Engineer: The target is the bacterial sensory rhodopsin transducer: MRSLGKKNWIIPDCELPEEGEGVLKGHESVVIVNDGESDAHIDVTVFYTDMPCYNGISWMVKAKSVRCFRLNDERDMCGYKIPLNTQYALKIVSDARVVIQYGRLDNRQTNLAYYTTLGYCEEE

The starting antibody Fv, with heavy (HC) and light (LC) chains each numbered sequentially, is: VH: QVQLVQSGAEVKKPGASVKVSCKGSGYDFTISFMHWVRQAPGQRLEWIGEIYPYYGDAKYNQKFKGRVTLTVDISASTAYMELSSLRSEDTAVYYCARMSRDGNEATDIWGQGTLVTVSS VL: DVVMTQSPLSLPVTPGEPASISCRSSQSLVDFVGGSSLNWYLQKPGQSPQLLIYGASNRASGVPDRFSGSGSGTDFTLKISRVEAEDVGVYYCMQKFLGRYTFGQGTKVEIK

Predicted structure:
């Protein structure tokens, strides 16, 4: 039986907000589930409206596991810093089938804004 | 000044193991991929594998699967490549190379190379 | 895995003249923007490799503008508009896809 998920993913609407003043920190995250029997090696491309794309991000998610990557943490982003308050999109390509969720917590107001979505995906 | 300084030349017998070190300085070692590439005499460059120091995640060329291990020592800013079950065809210069964020997945700084000779 | 094939393998040149090196991959390297994950390196005699071109067409920092790269899909070209004596060495193309790297055979450029 084939593992769940797809290999090719797009998250079209990303923006990393500046940090608000609340105690609950703002962030963006990509959560990746590998339901397969082999480790997933993943390449990430960041697309911008008016800047060149960036493709220096590689992730790994072990077989039968989940990993959360914080887009506001340069260590999770292979040393890359995404500019704040900038529209961007993600292309995420995996050599194994995965399931991908994006989330954003914006803490610039006391009402907090939290948003999640599964990515758009296609077969190979 | 960004530098990668490798350990000295080694002579090994078939069946032995070798561990080459690569010390990085002048940049944040923990958040830059380190690659290993070799070049046998008169031959093309051949990619061995990569490691991301912060996570310790390593990926290997299938040709070397089971014989190569990549590790790091964050406190020493040093990467290691260990190759076991050496054969005469493993005689080569072994390079470490840093991934450049400015170069979009391109290796921009290379170590000086370490000659490993495997002879009976 | 992807196989990278360069031609020519040996390229004698006259200083001041143009030079062209081709690289063909066994598998397409197209990304979202129609670019490529193909890089070019120069290994001068007795030296470690140095990056010339990344993403098929972008010059690395400090690389003279006489070097240019082009191509997409499976066919890529490195051009030197006016060869200088310091340009001698072995040129390699290299493909990256899903974290795997494959080099071409190399093209030896030398002054004739």
């Amino acid at each position: 039986m084939r593992s769940l998920g797809k290999k090719n993913w797009i998250i079209p609407d990303c923006e990393l907000p500046e940090e608000g003043e609340g105690v609950l920190k703002g962030h963006e995250s990509v959560v990746i589930v590998n339901d397969g029997e082999s480790d997933a090696h993943i390449d990430v491309t960041v697309f911008y409206t008016d800047m060149p794309c960036y493709n220096g991000i590689s992730w790994m998610v072990k077989a039968k596991s989940v990993r959360c990557f914080r887009l506001n943490d340069e260590r999770d982003m292979c040393g890359y810093k995404i500019p704040l308050n900038t529209q961007y999109a993600l292309k995420i390509v995996s050599d194994a089938r995965v399931v991908i969720q994006y989330g954003r917590l914006d803490n610039r107001q006391t009402n907090l804004a939290y948003y999640t979505t599964l990515g758009y995906c296609e077969e190979e | 000044q960004v530098q990668l300084v490798q350990s000295g030349a080694e002579v090994k017998k078939p069946g032995a193991s070798v561990k080459v070190s690569c010390k990085g300085s002048g940049y944040d070692f923990t958040i830059s991929f380190m690659h290993w590439v070799r070049q046998a005499p008169g031959q093309r460059l051949e990619w061995i594998g990569e490691i991301y120091p912060y996570y310790g995640d390593a990926k290997y060329n299938q040709k070397f699967k089971g014989r190569v291990t990549l590790t790091v020592d964050i406190s020493a800013s040093t990467a290691y490549m260990e190759l076991s079950s050496l054969r005469s065809e493993d005689t080569a210069v072994y390079y470490c190379a840093r991934m450049s964020r400015d170069g979009n997945e391109a290796t921009d700084i290379w170590g000086q190379g370490t000659l490993v000779t495997v002879s009976s | 895995d992807v196989v990278m094939t360069q031609s020519p393998l040996s390229l004698p040149v006259t200083p001041g003249e143009p030079a062209s090196i081709s690289c063909r991959s066994s598998q397409s390297l197209v990304d979202f923007v129609g670019g490529s994950s193909l890089n070019w390196y120069l290994q001068k005699p007795g030296q470690s490799p140095q990056l010339l071109i990344y993403g098929a067409s972008n010059r690395a920092s400090g690389v003279p503008d006489r070097f240019s790269g082009s191509g997409s899909g499976t066919d890529f070209t490195l051009k030197i508009s006016r060869v200088e004596a310091e340009d001698v060495g072995v040129y390699y193309c290299m493909q990256k896809f899903l974290g795997r790297y494959t080099f071409g055979q190399g093209t030896k450029v030398e002054i004739k």

Analyst: Every structure and binding outcome here is computed rather than measured.

Engineer: Would HC Tyr52Thr, Tyr54Leu and Arg101Thr be a gain or a loss for binding?

Analyst: A large predicted loss. In the starting design, our reference, HC Tyr52 hydrogen-bonds to target Arg75's backbone and rests against target Cys78. HC Tyr54 lies against target Arg75, and HC Arg101 against target Gly79. Shorter side chains may not reach this patch, but the mutant has no reliable pose to confirm that.

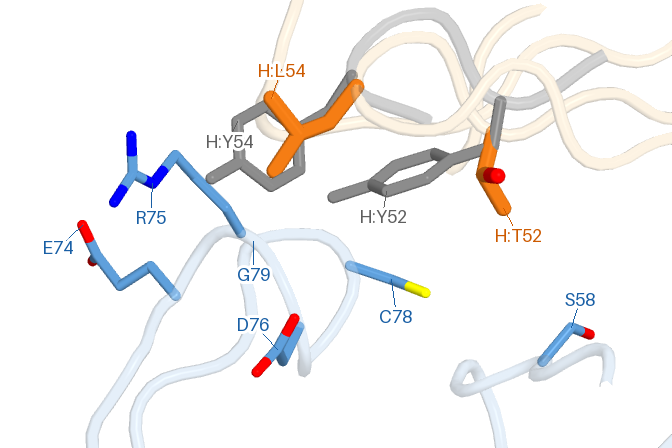
HC Tyr52Thr and Tyr54Leu near target Arg75 and Cys78, with old side chains gray, new ones orange and target residues blue. Dashes in these pictures mark polar contacts in a single prediction; the description keeps to bonds found in a majority of the models.

Engineer: After HC Asp57Gly and Arg101Pro, does the binder attach better?

Analyst: No, it is predicted to attach far less well, and its placement is uncertain. Glycine cannot keep HC Asp57's salt bridge to target Arg67 or its side-chain packing against target Met60, while proline may distort CDR-H3. Either could be responsible.

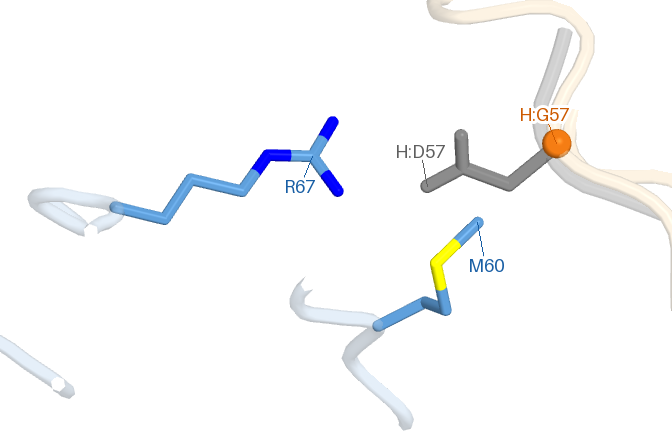
HC Asp57Gly laid onto the reference pose, near target Met60 and Arg67.

Engineer: Judge the mutant with HC Tyr52Ala, Tyr55Asp and Asn104Ile: does binding drop?

Analyst: Yes, predicted binding drops steeply, and no dependable pose emerges. In the reference, HC Tyr55 leans on target Arg67 and hydrogen-bonds to target Asp76, which an aspartate might repel. The HC Tyr52 ring also goes, whereas HC Asn104 has only a faint contact with target Tyr54 to lose.

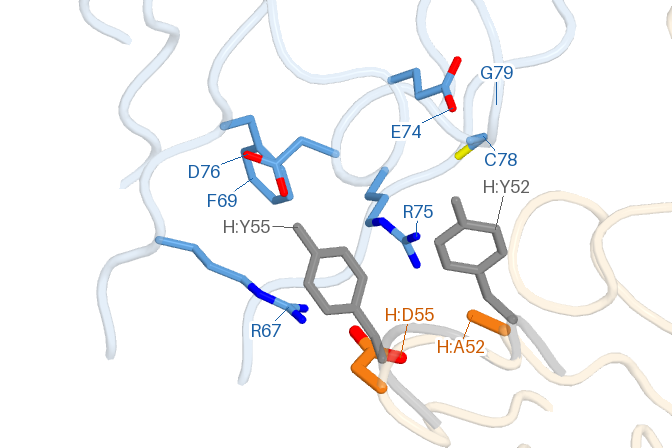
HC Tyr55Asp and Tyr52Ala laid onto the reference pose, near target Arg67, Arg75 and Asp76.

Engineer: True or false: HC Phe33Tyr, Tyr54Asp and Asp57Asn make a weaker binder.

Analyst: True, it is predicted to be much weaker. The edits add a hydroxyl where HC Phe33 meets target Ser58 and Cys78, remove a ring from beside target Arg75, and neutralize the partner of target Arg67. With no trustworthy pose, the cause stays open.

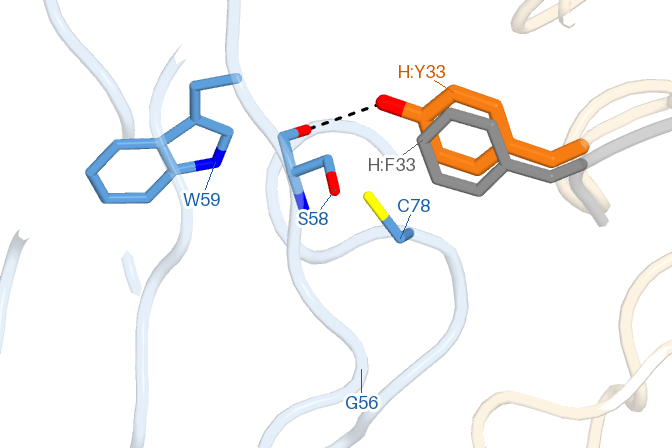
HC Phe33Tyr near target Ser58 and Cys78.

Engineer: True or false: HC Phe33Asn, Tyr54Trp and Asn104Leu would outperform the reference.

Analyst: False, the mutant is expected to underperform badly. Asparagine gives up aromatic packing against target Ser58 and Cys78, tryptophan may crowd target Arg75, and leucine replaces a marginal contact. These are inferences, since the complex cannot be modelled confidently.

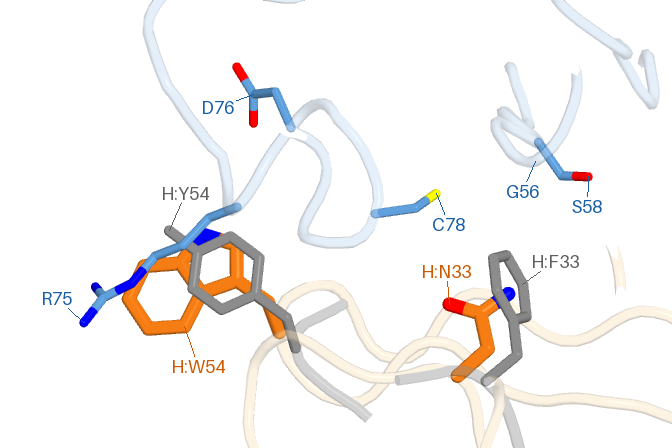
HC Tyr54Trp and Phe33Asn near target Ser58, Arg75 and Cys78.

Engineer: Would HC Ile31Val alone be a gain or a loss?

Analyst: Neither one, by prediction, so the starting design remains the reference. The shorter valine keeps isoleucine's contacts with target Arg75 and Gly79 but loses target Glu74, suggesting that this contact matters little.

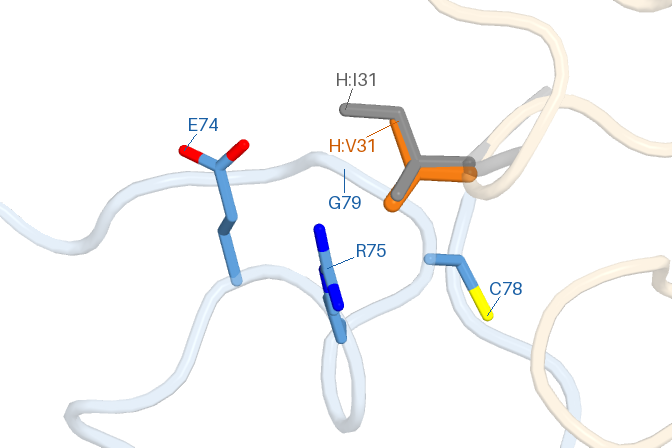
HC Ile31Val near target Glu74, Arg75 and Gly79.

Engineer: With HC Tyr52Phe, Arg101Tyr and Asn104Phe, does the binder attach better?

Analyst: No, it is predicted to attach less well. HC Phe52 sits against target Arg75 and Cys78 but lacks the hydroxyl for the backbone hydrogen bond. HC Tyr101 meets target Gly56 instead of Gly79, HC Phe104 reaches target Pro52 and Tyr54, and HC Tyr54 gains a hydrogen bond to target Arg75. Apparently these additions do not cover the losses.

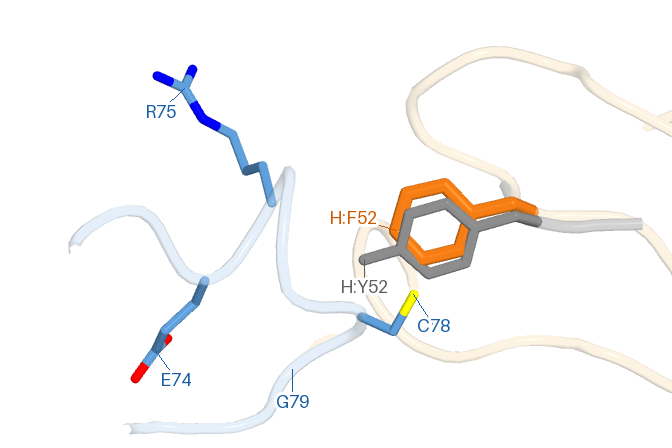
HC Tyr52Phe near target Arg75 and Cys78.

Engineer: Judge LC Ser37Ile with Gly99His: does binding drop?

Analyst: No, predicted binding climbs, and this mutant becomes the reference. LC Ile37 reaches target Asn55, where serine has no lasting contact. LC His99 trades glycine's backbone hydrogen bond to target Asp43 for bonds to the backbone of target Ile42 and Trp59, and nestles against target His41, Ser58 and Trp59. Together they seem to outweigh HC Tyr55's lost packing against target Asp76.

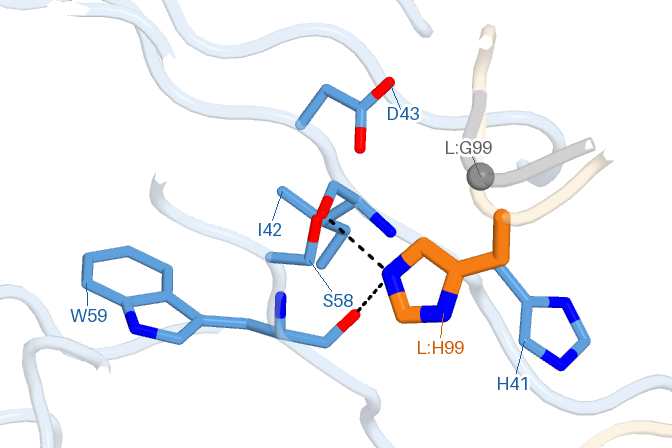
LC Gly99His near target His41, Ile42, Ser58 and Trp59.

Engineer: True or false: HC Ile31Val, HC Ala58Thr and LC Lys96Arg weaken binding.

Analyst: False, predicted binding strengthens, and all three join the reference. HC Val31 exchanges target Glu74 for Cys78, while HC Thr58 only grazes target His41 and Met60. LC Arg96 keeps lysine's salt bridge to target Asp43 and hydrogen bond to target Ser58. These modest changes do not clearly explain the gain.

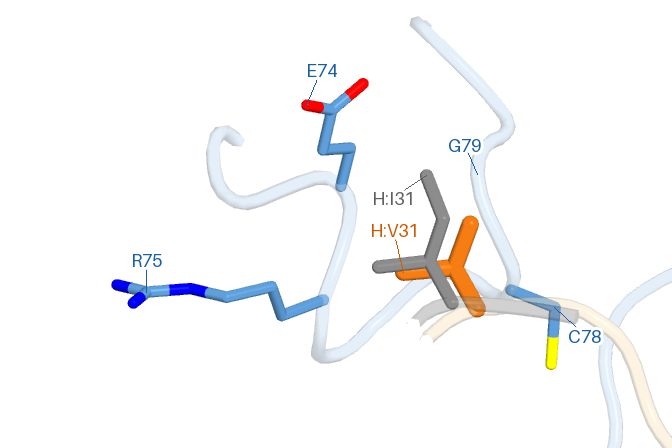
HC Ile31Val near target Glu74, Arg75, Cys78 and Gly79.

Engineer: True or false: HC Tyr52Val, Lys59Glu and Asp102Glu would outperform this reference.

Analyst: False, the mutant is predicted to fall far short. HC Val52 loses tyrosine's hold on target Arg75 and Cys78. HC Glu59 hydrogen-bonds to target His41, but its reversed charge forfeits the salt bridge to target Asp95. New contacts, including HC Glu102 with target Asn55 and LC Arg100 with target Asp95, apparently cannot compensate.

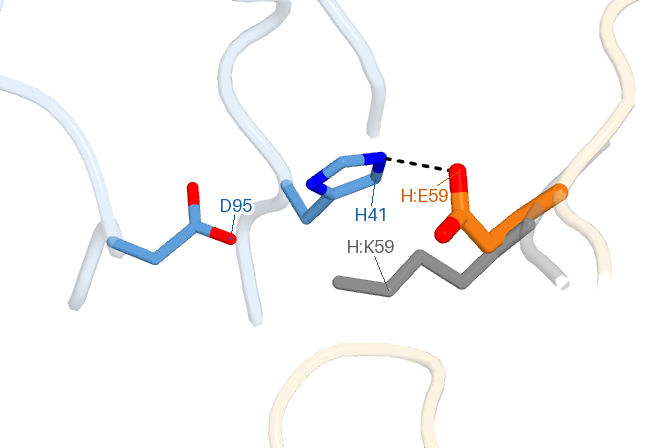
HC Lys59Glu near target His41 and Asp95.

Engineer: Would HC Phe33Ile with LC Asp31Asn be a gain or a loss?

Analyst: A large predicted loss. HC Ile33 hardly reaches target Ser58, which the ring sits against, and LC Asn31 adds only a glancing contact with target Asn55. HC Val31 also loses target Cys78, and LC Leu98 loses target Ser94. The ring may support the surrounding fit, though the edits are not separated.

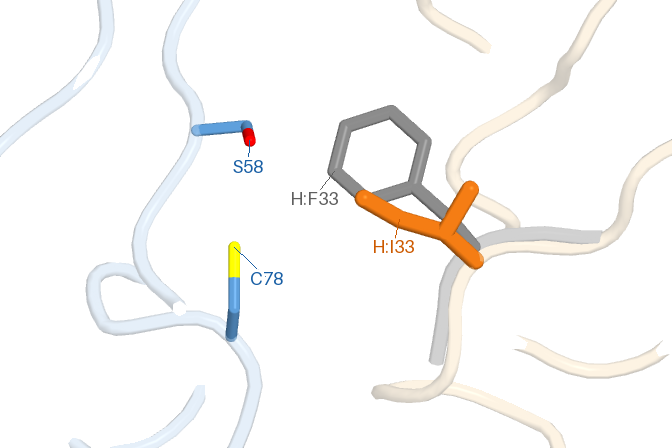
HC Phe33Ile near target Ser58 and Cys78.

Engineer: After HC Tyr54Glu and Asp57Met, does the binder attach better?

Analyst: No, far less well in the prediction. Despite its complementary charge, HC Glu54 only skims target Arg75, losing tyrosine's packing and hydrogen bond. HC Met57 spreads across target Asp39, Met60, Val61 and Lys62 but cannot form the salt bridge to target Arg67. The binder moves, and HC Tyr52 loses its backbone bond to target Arg75.

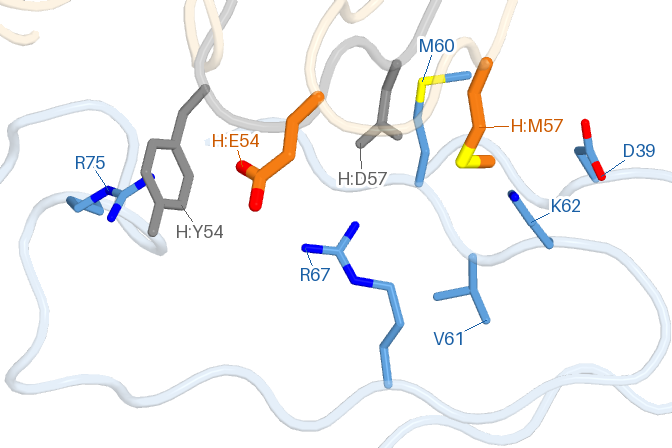
HC Asp57Met and Tyr54Glu near target Met60, Arg67 and Arg75.

Engineer: Judge LC Phe32Val: does binding drop?

Analyst: No, predicted binding holds steady, and the reference keeps phenylalanine. The ring only brushes target Lys91 and Val93, so there seems little to lose. Valine still brushes target Lys91, and neighboring LC Val33 picks up target Cys53.

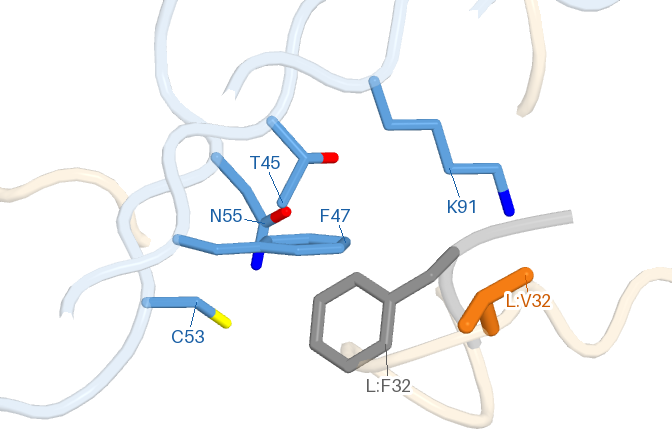
LC Phe32Val near target Cys53 and Lys91.

Engineer: True or false: HC Tyr55Leu, LC Phe32Pro and LC Gly35Ala make a weaker binder.

Analyst: True, much weaker by prediction. HC Leu55 loses tyrosine's hydrogen bond to target Asp76 and its close fit against target Arg67. LC Pro32 makes only faint contacts and LC Ala35 none that persist, though both might reshape CDR-L1. The binder settles differently, and LC Arg96 lets go of target Asp43 and Ser58.

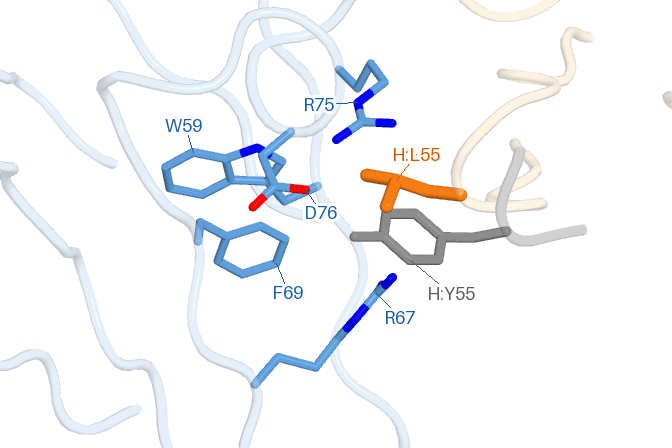
HC Tyr55Leu near target Arg67 and Asp76.

Engineer: True or false: LC His99Gly would outperform the reference.

Analyst: False, it is predicted to underperform. Restoring glycine removes the packing against target His41 and Ser58 and the bond to target Ile42's backbone, leaving a slight touch on target Asp43. This isolates histidine's contribution, which probably comes from a ring that both fills space and hydrogen-bonds.

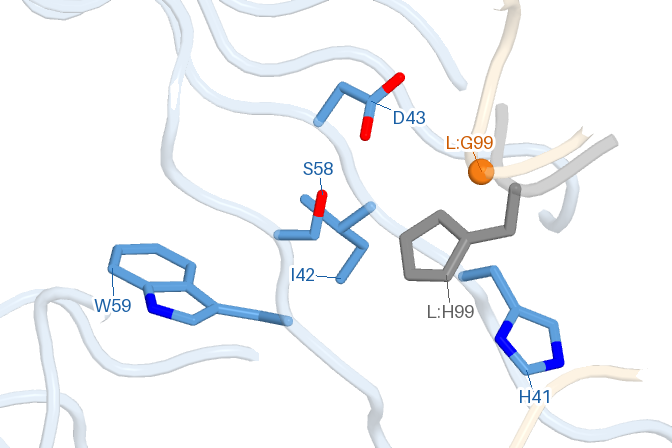
LC His99Gly near target His41, Ile42, Asp43 and Ser58.

Engineer: Would LC Val33Phe be a gain or a loss?

Analyst: A predicted gain, and it enters the reference. Valine scarcely reaches target Lys91, whereas phenylalanine lies against target Asn8, Ile10 and Lys91. The larger ring plausibly spans a gap to the isoleucine and the lysine's nonpolar stem.

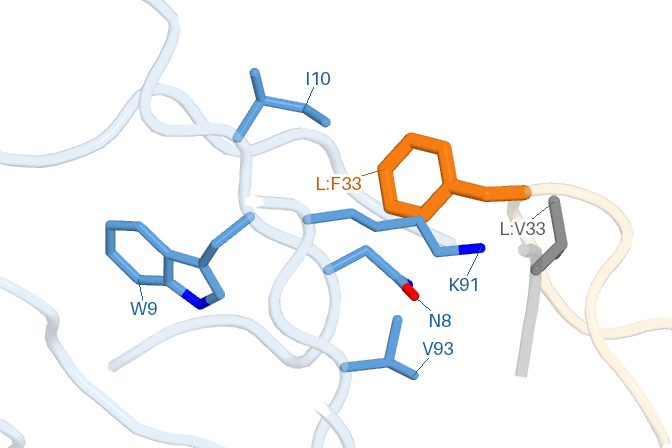
LC Val33Phe near target Asn8, Ile10 and Lys91.

Engineer: Which design is best overall?

Analyst: This last reference, predicted to bind far better than the start. It carries HC Ile31Val and Ala58Thr, plus LC Val33Phe, Ser37Ile, Lys96Arg and Gly99His: VH: QVQLVQSGAEVKKPGASVKVSCKGSGYDFTVSFMHWVRQAPGQRLEWIGEIYPYYGDTKYNQKFKGRVTLTVDISASTAYMELSSLRSEDTAVYYCARMSRDGNEATDIWGQGTLVTVSS VL: DVVMTQSPLSLPVTPGEPASISCRSSQSLVDFFGGSILNWYLQKPGQSPQLLIYGASNRASGVPDRFSGSGSGTDFTLKISRVEAEDVGVYYCMQRFLHRYTFGQGTKVEIK

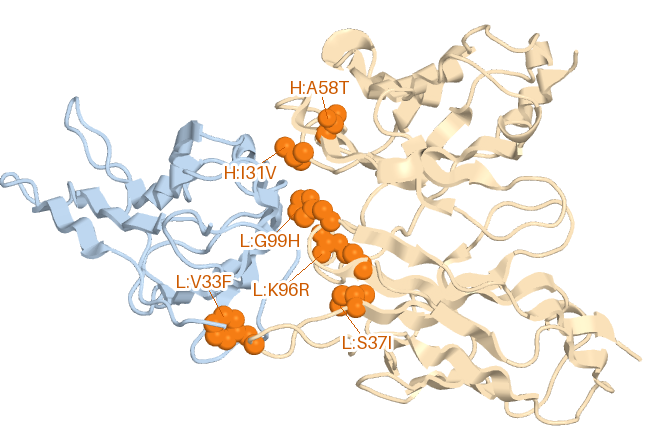
The final complex, with the target pale blue, the binder pale orange and side chains that differ from the start as orange spheres.

Engineer: What does this target want from a binder?

Analyst: The predictions favor keeping the HC aromatics: Phe33 against target Ser58, and Tyr52, Tyr54 and Tyr55 around target Arg67, Arg75, Asp76 and Cys78. They also favor complementary charges, pairing HC Asp57 with target Arg67, HC Lys59 with target Asp95, and LC Arg96 with target Asp43. That evidence comes from combined edits, so individual contributions remain uncertain.

The clearest predicted gains come from replacing small LC residues with rings: a hydrogen-bonding histidine at 99 and a hydrophobic phenylalanine at 33. HC 31 and LC 32 tolerate valine. The predictions argue against removing the HC rings or their hydrogen-bonding hydroxyls, and against neutralizing or reversing the paired charges, even when new contacts appear in exchange.